Designing a minibinder against RimM

The binder covers a largely aromatic β-sheet surface, and an exposed strand edge, on the ribosome maturation factor RimM of Borreliella afzelii. Every structure and outcome here is computed, and none has been measured.

Target sequence: MFIKGVILSSYGVNGYARIKSISNNFCDFINLKNNKVLLKKSNGFAIEVKVIDVNIKSNSLFLKFEGIDAPESVKPLIGFELWVDDSLASSLKEGEYYLGKLIGYTIVNDNRKLGEVVAFFEYLNNVFLEVKVGIKFFFIPFLSIYIGNIDAREKTIELKVLDLLR

Starting binder: GRIRVRRRVRGVAIEVEAEGGLVEIRLRREDEDEDEDEDEEVNVTVQVPADQAELLLQALEQSRGTRRTRLIIEALRAYLEAARQ

Folding the sequences together gives this model.
């Protein structure tokens, strides 16, 4: 499974939830309709729910979940991460699936923890990782001159050039 | 050389400074707008390699991002316009 979004708020009176898209793409949520997803809290609590509607307006993405029919049912879910089965990645570009797994990875240099990957952005074949270090954000190009070893077991990404984090 | 640009968008001061191959964008809220204590989200510093600024702008423009993302887009547009001159 990989993270695809975060519940930001309740919308309307029928139990829609406004979603932050980790990839910053809304249209690739359309294929979640009629599929089950996992809503997961950082403490490990999780529930499986079915997506029954995807609604995209201007600058906002909304999902409706089966059985969640009122604002008071959505509100306890604010801040939950939306996790999607790897099998649904076949409707996404292979690069997007891989990059989604990097969210939450720790940026390291010489075994020192520097920051955390919070998002990515892609245009054609150009990818940028957004990394948070305290109140600062850095856009690191996903290129071998900057990015070293990626360790899936330790969930770390080596940063080869510290100048980007001044 | 050195490029400095200042803009103001909806109560947020945008300062861009480019020197030594890096573009630094500083976003600072200037008003007392009390919407949900979002000062931390907007009061940020952002850095990107200067030779990646146009590609980053294109990547951000394809997204339906946050208020912070849209402010970064405005900053990058201002920087690239200034760099062209």
């Amino acid at each position: 499974m990989f993270i695809k979004g975060v519940i930001l708020s309740s919308y309307g009176v029928n139990g829609y939830a406004r979603i932050k898209s980790i990839s910053n793409n809304f249209c690739d949520f359309i294929n979640l309709k009629n599929n089950k997803v996992l809503l997961k809290k950082s403490n490990g609590f999780a529930i499986e729910v079915k997506v029954i509607d995807v609604n995209i307006k201007s600058n906002s993405l909304f999902l409706k979940f089966e059985g969640i029919d009122a604002p008071e049912s959505v509100k306890p879910l604010i801040g939950f991460e939306l996790w999607v089965d790897d099998s649904l990645a076949s409707s996404l570009k292979e690069g997007e699936y891989y990059l989604g797994k990097l969210i939450g990875y720790t940026i390291v240099n010489d075994n020192r923890k520097l920051g955390e990957v919070v998002a990515f952005f892609e245009y054609l074949n150009n990818v940028f990782l957004e990394v948070k270090v305290g109140i600062k954000f850095f856009f690191i190009p996903f290129l071998s001159i900057y990015i070293g070893n990626i360790d899936a077991r330790e969930k770390t990404i080596e940063l080869k050039v510290l100048d980007l984090l001044r | 050389g050195r490029i400095r640009v200042r803009r103001r968008v909806r109560g947020v001061a945008i300062e861009v400074e480019a020197e030594g191959g890096l573009v630094e964008i500083r976003l600072r809220r200037e008003d007392e707008d009390e919407d949900e204590d979002e000062d931390e989200e907007v009061n940020v510093t952002v850095q990107v390699p200067a030779d990646q600024a146009e590609l980053l702008l294109q990547a951000l423009e394809q997204s339906r991002g946050t208020r912070r993302t849209r402010l970064i887009i405005e900053a990058l547009r201002a920087y690239l316009e200034a760099a062209r001159q």

The 85-residue binder pairs its fourth strand with the target's F137 and F139, and lays its first helix across F121, Y123 and F128. Residues numbered above 100 are the target's; lower numbers are the binder's unless stated. Each step mutates the parent sequence, the best design so far, and only a predicted improvement is carried forward.

1. Q: Strand residue Q47 pairs with F137 and F139 and touches F138, while Q58 in the first helix meets Y123. Which way does binding move with Q47→R and Q58→R? A: Neither way, by prediction. Those contacts persist and R47 adds a hydrogen bond to R166's backbone, perhaps too exposed to matter.

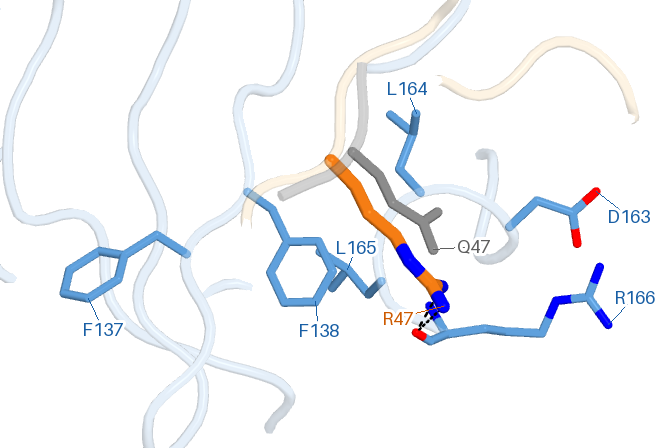
Q47→R near F137, F138 and R166, with the old side chain gray, the new one orange and target residues blue. Throughout, dashed lines are the polar contacts of just the one model drawn; only those that persist from model to model count as bonds in the text.

2. Q: In the first helix, L55 rests on N126 and F128, and Q58 on Y123. With L55→Y and Q58→N, is binding tightened or loosened? A: Seemingly neither, in the model. Both keep their partners, so tyrosine's ring can probably stand in for leucine.

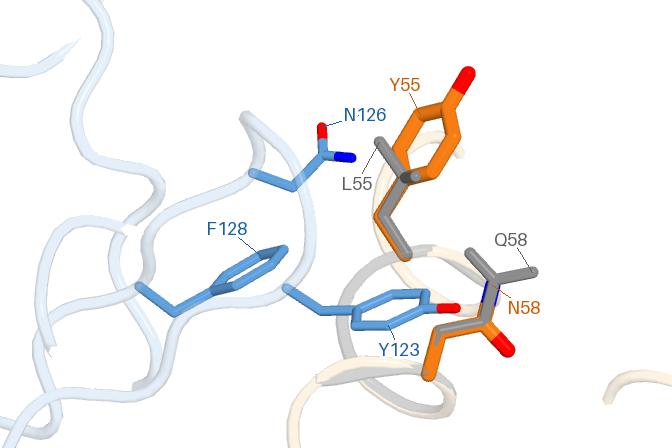
L55→Y and Q58→N by Y123, N126 and F128, with the parent overlaid on the new pose.

3. Q: P49 ends the strand against P141 and L164, and helical Q62 touches Y123. Do P49→L and Q62→R affect binding? A: They seem to: predicted binding improves, and both enter the parent sequence. L49 also reaches Y146, while R62 stays on Y123. Wider nonpolar contact or arginine lying against a ring could each contribute.

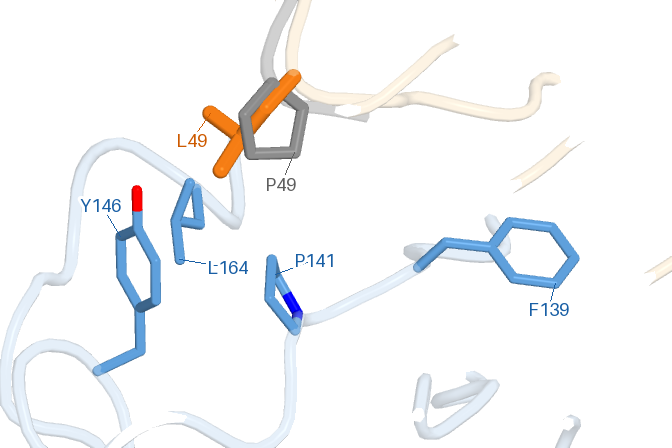
P49→L among P141, Y146 and L164.

4. Q: R62 lies on Y123, and T69 in the second helix grazes F121. How should the variant with R62→Q and T69→S rank against the parent sequence? A: Below it in predicted binding. Q62 still meets Y123, but S69 has no lasting contact. Arginine may suit that ring better, though losing threonine's methyl could also matter.

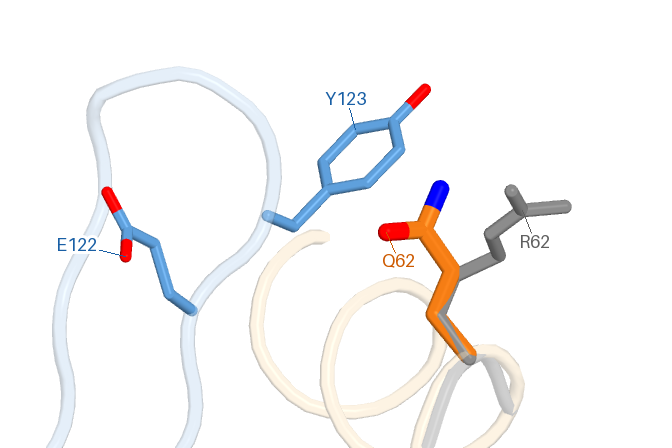
R62→Q beside E122 and Y123.

5. Q: Q52, early in the first helix, touches F128 and P141, Q58 touches Y123, and loop residue G65 has no steady partner. Are Q52→M, Q58→R and G65→R predicted to strengthen binding? A: Yes, and all three are kept. M52 extends to the target's C27 and I30, R58 adds the target's S58, and R65 stays free. Methionine in a nonpolar pocket is the likeliest cause, although it is not tested alone.

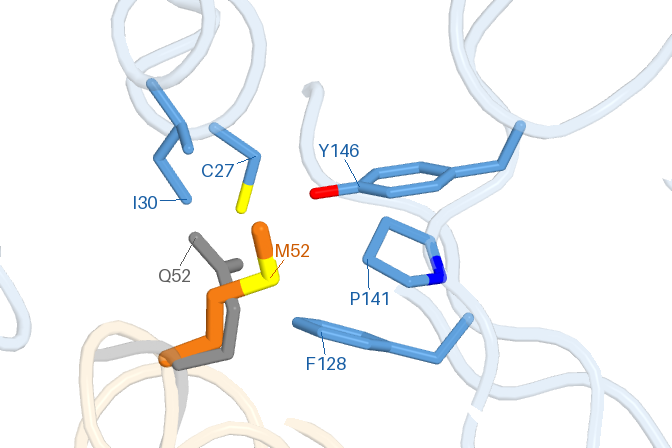
Q52→M among the target's C27, I30, F128 and P141, with the parent overlaid on the new pose.

6. Q: Strand residue V44 touches F137, and helical L56 touches F128 and F139. L55 now nestles among the target's F26, I56, S58, Y123, N126 and F128. Do V44→A, L55→I and L56→H make the binder less effective? A: Yes, far less, by prediction. No reliable pose emerges to explain why, though a polar histidine between phenylalanines is one suspect.

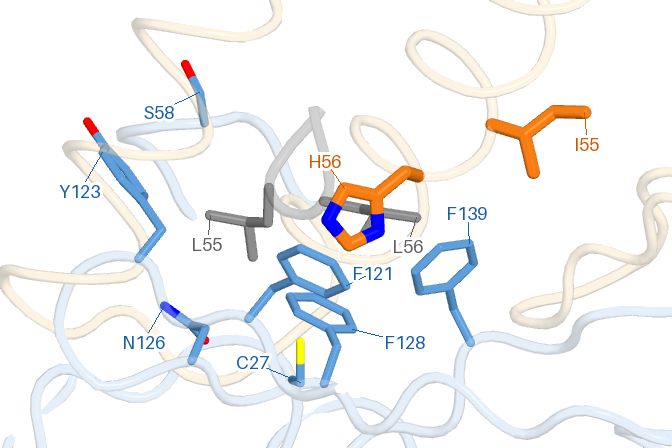
L55→I and L56→H near Y123, F128 and F139, laid onto the parent's pose.

7. Q: Strand residue T45 makes backbone hydrogen bonds to I135 and F137, and L56 leans on F128 and F139. Which way does binding move with T45→Q and L56→P? A: Sharply downward, in the model. Q45 touches K136 but loses the I135 bond, and P56 loses F139. Proline, lacking an amide hydrogen, probably disturbs the helix.

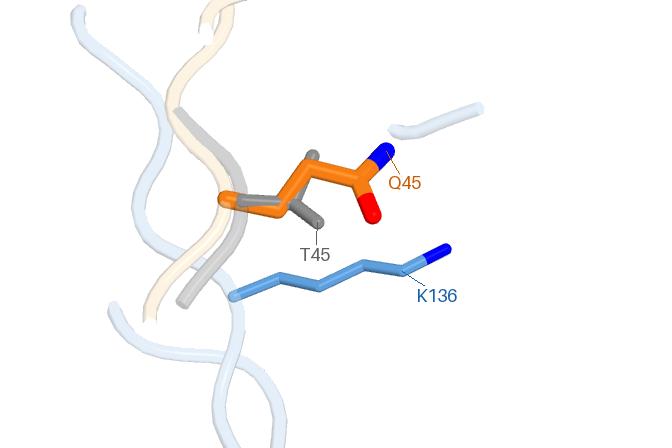
T45→Q beside K136, with the parent overlaid on the new pose.

8. Q: V44 meets F137, A59 in the first helix sits against F121 and E122, and T69 brushes F121. With V44→F, A59→K and T69→F, is binding tightened or loosened? A: Greatly loosened, the prediction suggests. The binder cannot be placed with confidence. All three side chains grow, so crowding is plausible.

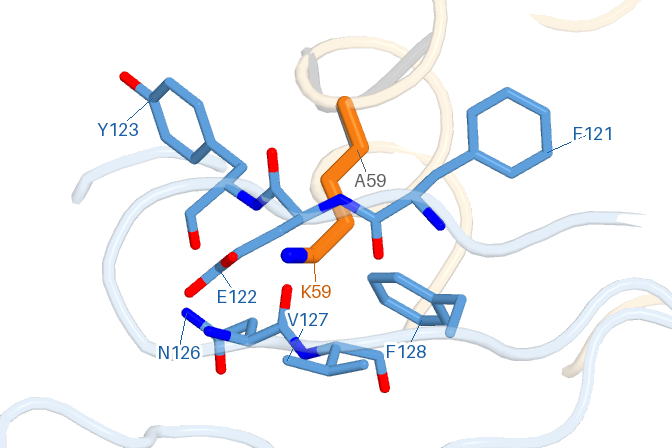
A59→K near F121, E122 and Y123, laid onto the parent's pose.

9. Q: L55 fills the hollow lined by the target's F26, I56, Y123 and F128, and loop residue S63 touches F121. Do L55→T and S63→F affect binding? A: They seem to: computed binding weakens greatly. The pose shifts, F63 stays on F121, and T55 keeps only N126 and F128. Threonine is probably too short and polar here.

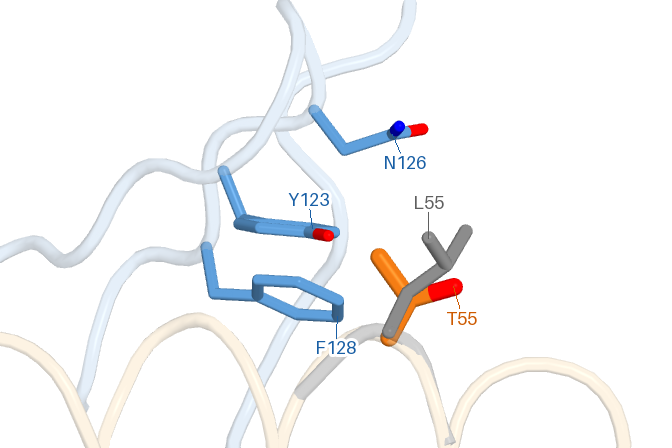
L55→T by Y123, N126 and F128, with the parent overlaid on the new pose.

10. Q: T45 pairs with I135 and F137, and R58 touches the target's S58 and Y123. Where do T45→S and R58→M place the design? A: Level with the parent sequence in predicted binding. M58 adds the target's N59 without evident benefit. S45 preserves the pairing, presumably because backbone bonds do not need threonine's methyl.

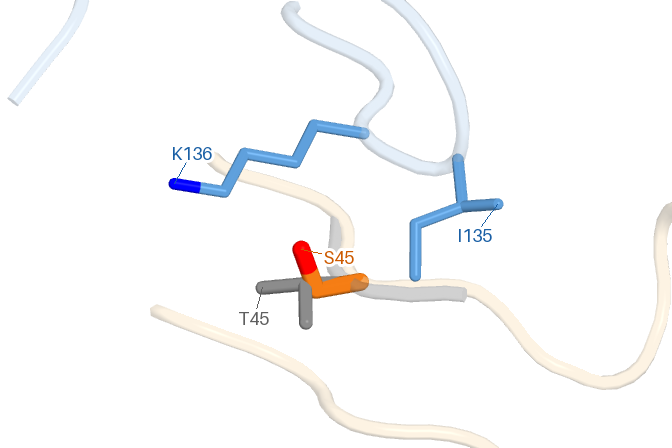
T45→S beside I135 and K136.

11. Q: L56 contacts F128 and F139, and R58 the target's S58 and Y123. In the second helix, R68 forms a salt bridge with E130 and touches F137. Are L56→F, R58→S and R68→Q predicted to strengthen binding? A: No, it appears far weaker. Without a trustworthy pose, extra bulk at 56 and lost charge at 68 remain guesses.

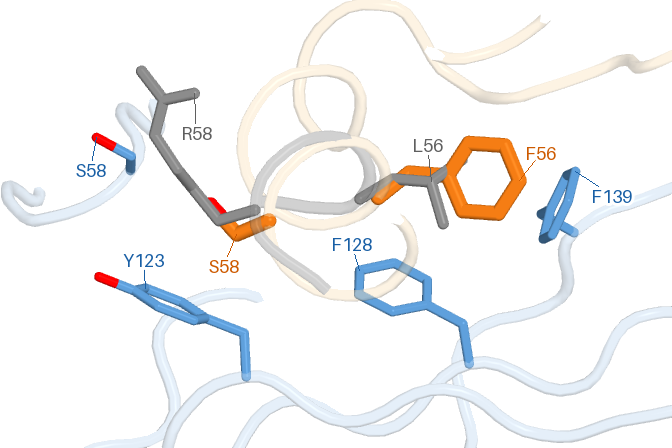
L56→F and R58→S near Y123, F128 and F139, laid onto the parent's pose.

12. Q: Q47 pairs with the target's strand, touches F138 and bonds to R166's backbone, while L49 lies on P141 and L164. Do Q47→M and L49→Y make the binder less effective? A: No, more effective by prediction, and both join the parent sequence. M47 keeps the pairing and lies against F138 and R166. Y49 covers P141, Y146 and L164 and hydrogen-bonds to D163. A ring with a polar tip seems suited to this mixed patch, but either mutation may contribute.

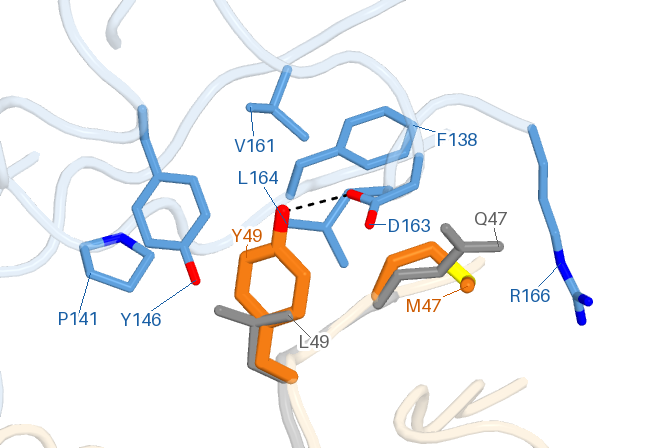
Q47→M and L49→Y among F138, P141, Y146, D163 and R166.

13. Q: E54 in the first helix touches the target's K57 and hydrogen-bonds to its S58. R58 meets Y123, and R84 in the second helix has no steady partner. Which way does binding move with E54→K, R58→H and R84→A? A: No change is predicted. H58 keeps Y123, while K54 and A84 hold nothing. E54's bonds may be worth little more than bonds to water.

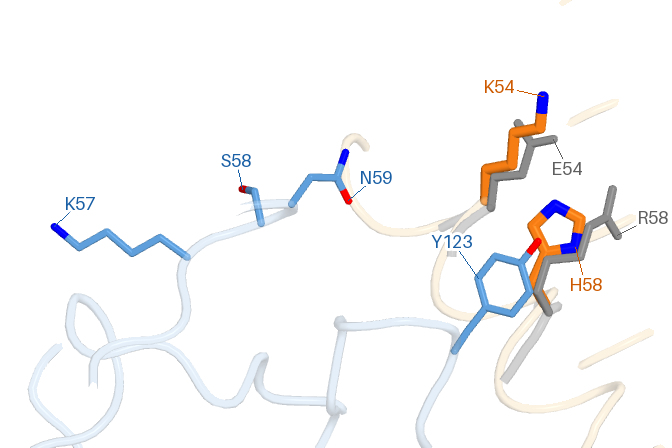
E54→K and R58→H beside the target's K57, S58 and Y123.

14. Q: M47 pairs with F137 and F139, Y49 spans P141 and D163, and L55 occupies its hollow beside F128. With M47→A, Y49→E and L55→N, is binding tightened or loosened? A: Much loosened, by the look of the model. A47 loses the pairing, E49 only hydrogen-bonds to Y146, and N55 retains just N126. Lost nonpolar packing at several sites is the likely cost.

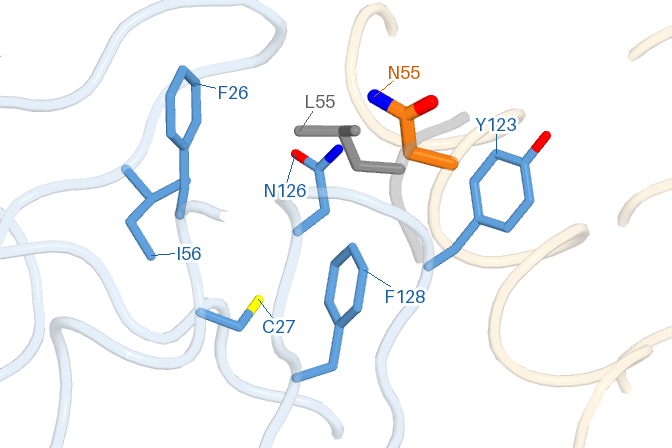
L55→N among the target's F26, I56, N126 and F128.

15. Q: L55 reaches the target's F26 and I56 across its hollow, and A59 tucks against F121, E122, Y123 and F128. Do L55→V and A59→K affect binding? A: They seem to: predicted binding falls steeply. In a shifted pose, V55 keeps only N126 and F128, and K59 only F121 and Y123. Valine may be too short, and lysine may wedge the helix away.

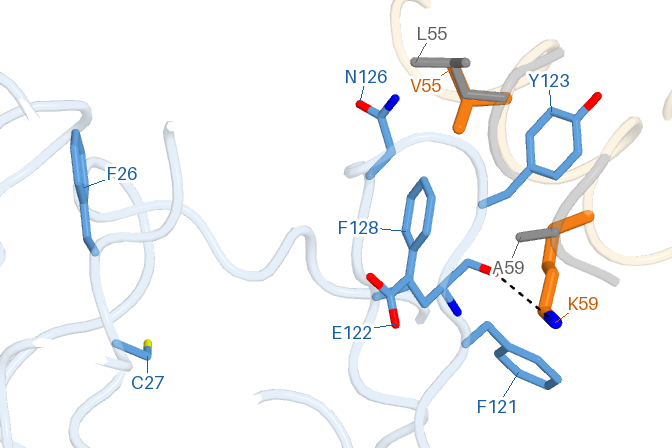
L55→V and A59→K near F121, Y123, N126 and F128.

16. Q: M52 sits among the target's C27, I30, F128 and P141, and R68 holds E130 and F137. How should the variant with M52→R and R68→S rank? A: Far below the parent sequence in modelled binding. The binder sits differently, with R52 taking over the E130 salt bridge and S68 meeting Y123. The nonpolar pocket probably cannot accommodate a charge.

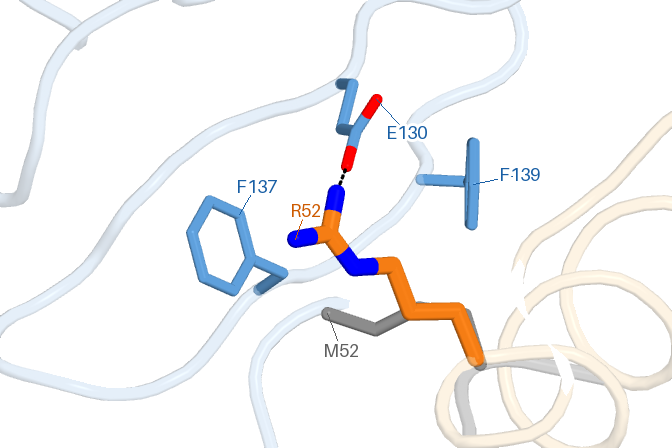
M52→R by E130, F137 and F139, with the parent overlaid on the new pose.

17. Q: V44 rests on F137, Y49 covers the patch around Y146, and M52 reaches the target's C27 and I30. Are V44→G, Y49→T and M52→Q predicted to strengthen binding? A: No, it appears much weaker. G44 only skims I135, T49 keeps just L164, and Q52 retains only F128 and P141. Reduced packing is a likely cause, and glycine may also slacken the strand.

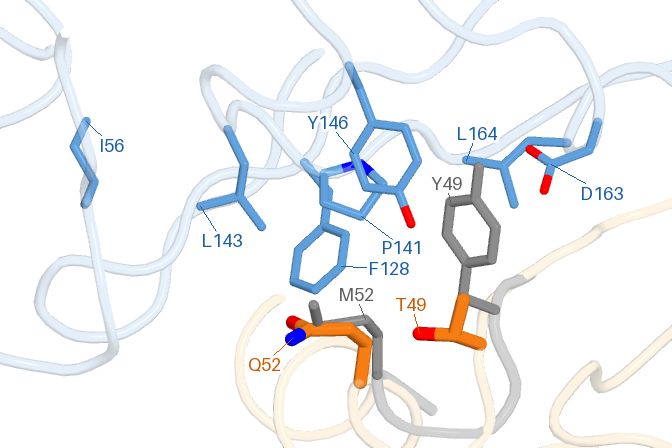
M52→Q and Y49→T near F128, P141, Y146 and L164.

18. Q: L56 touches F128 and F139, while R84 makes no lasting contact. Do L56→A and R84→E make the binder less effective? A: No, about equally effective by prediction, so the parent sequence stands. A56 keeps F128, E84 stays free, and R68's salt bridge disappears. Position 56 apparently tolerates shrinking, so the earlier losses may reflect bulk, polarity, helix distortion or the accompanying mutations.

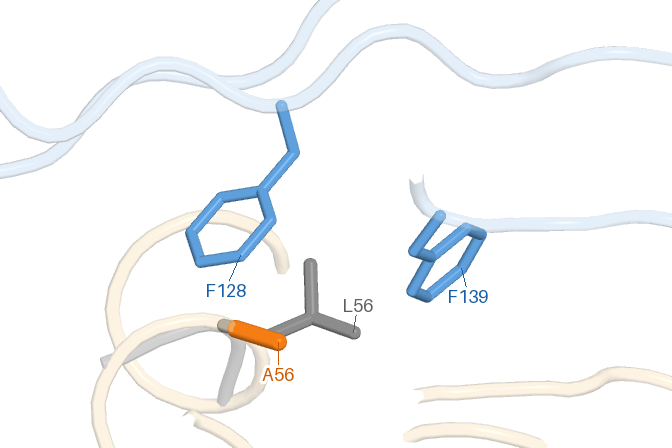
L56→A beside F128 and F139.

The best design comes from step 12 and is predicted to bind far better than the start. It carries Q47→M, P49→Y, Q52→M, Q58→R, Q62→R and G65→R.

Final binder: GRIRVRRRVRGVAIEVEAEGGLVEIRLRREDEDEDEDEDEEVNVTVMVYADMAELLLRALERSRRTRRTRLIIEALRAYLEAARQ

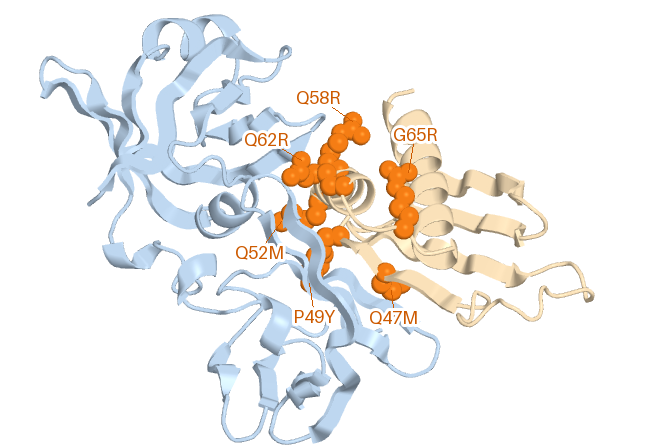
The final complex, with the target pale blue, the binder pale orange and side chains that differ from the start as orange spheres.

What does this target want? The predictions favor a strand paired through the backbone at 45 and 47, beside a helix presenting nonpolar side chains to the aromatic surface. They favor methionine at 47 together with tyrosine at 49, methionine at 52, leucine or a similarly substantial side chain at 55, little alanine at 59, and probably arginine at 62. Positions 54, 58 and 84 look forgiving, and 56 accepts leucine or alanine. V44 and R68 are prudent to keep, though their own contributions are uncertain.

The predictions disfavor short or charged replacements at 49, charge at 52 or 59, small polar or β-branched residues at 55, and proline or rings at 56. Since every mutation comes with others, each of these preferences is an inference.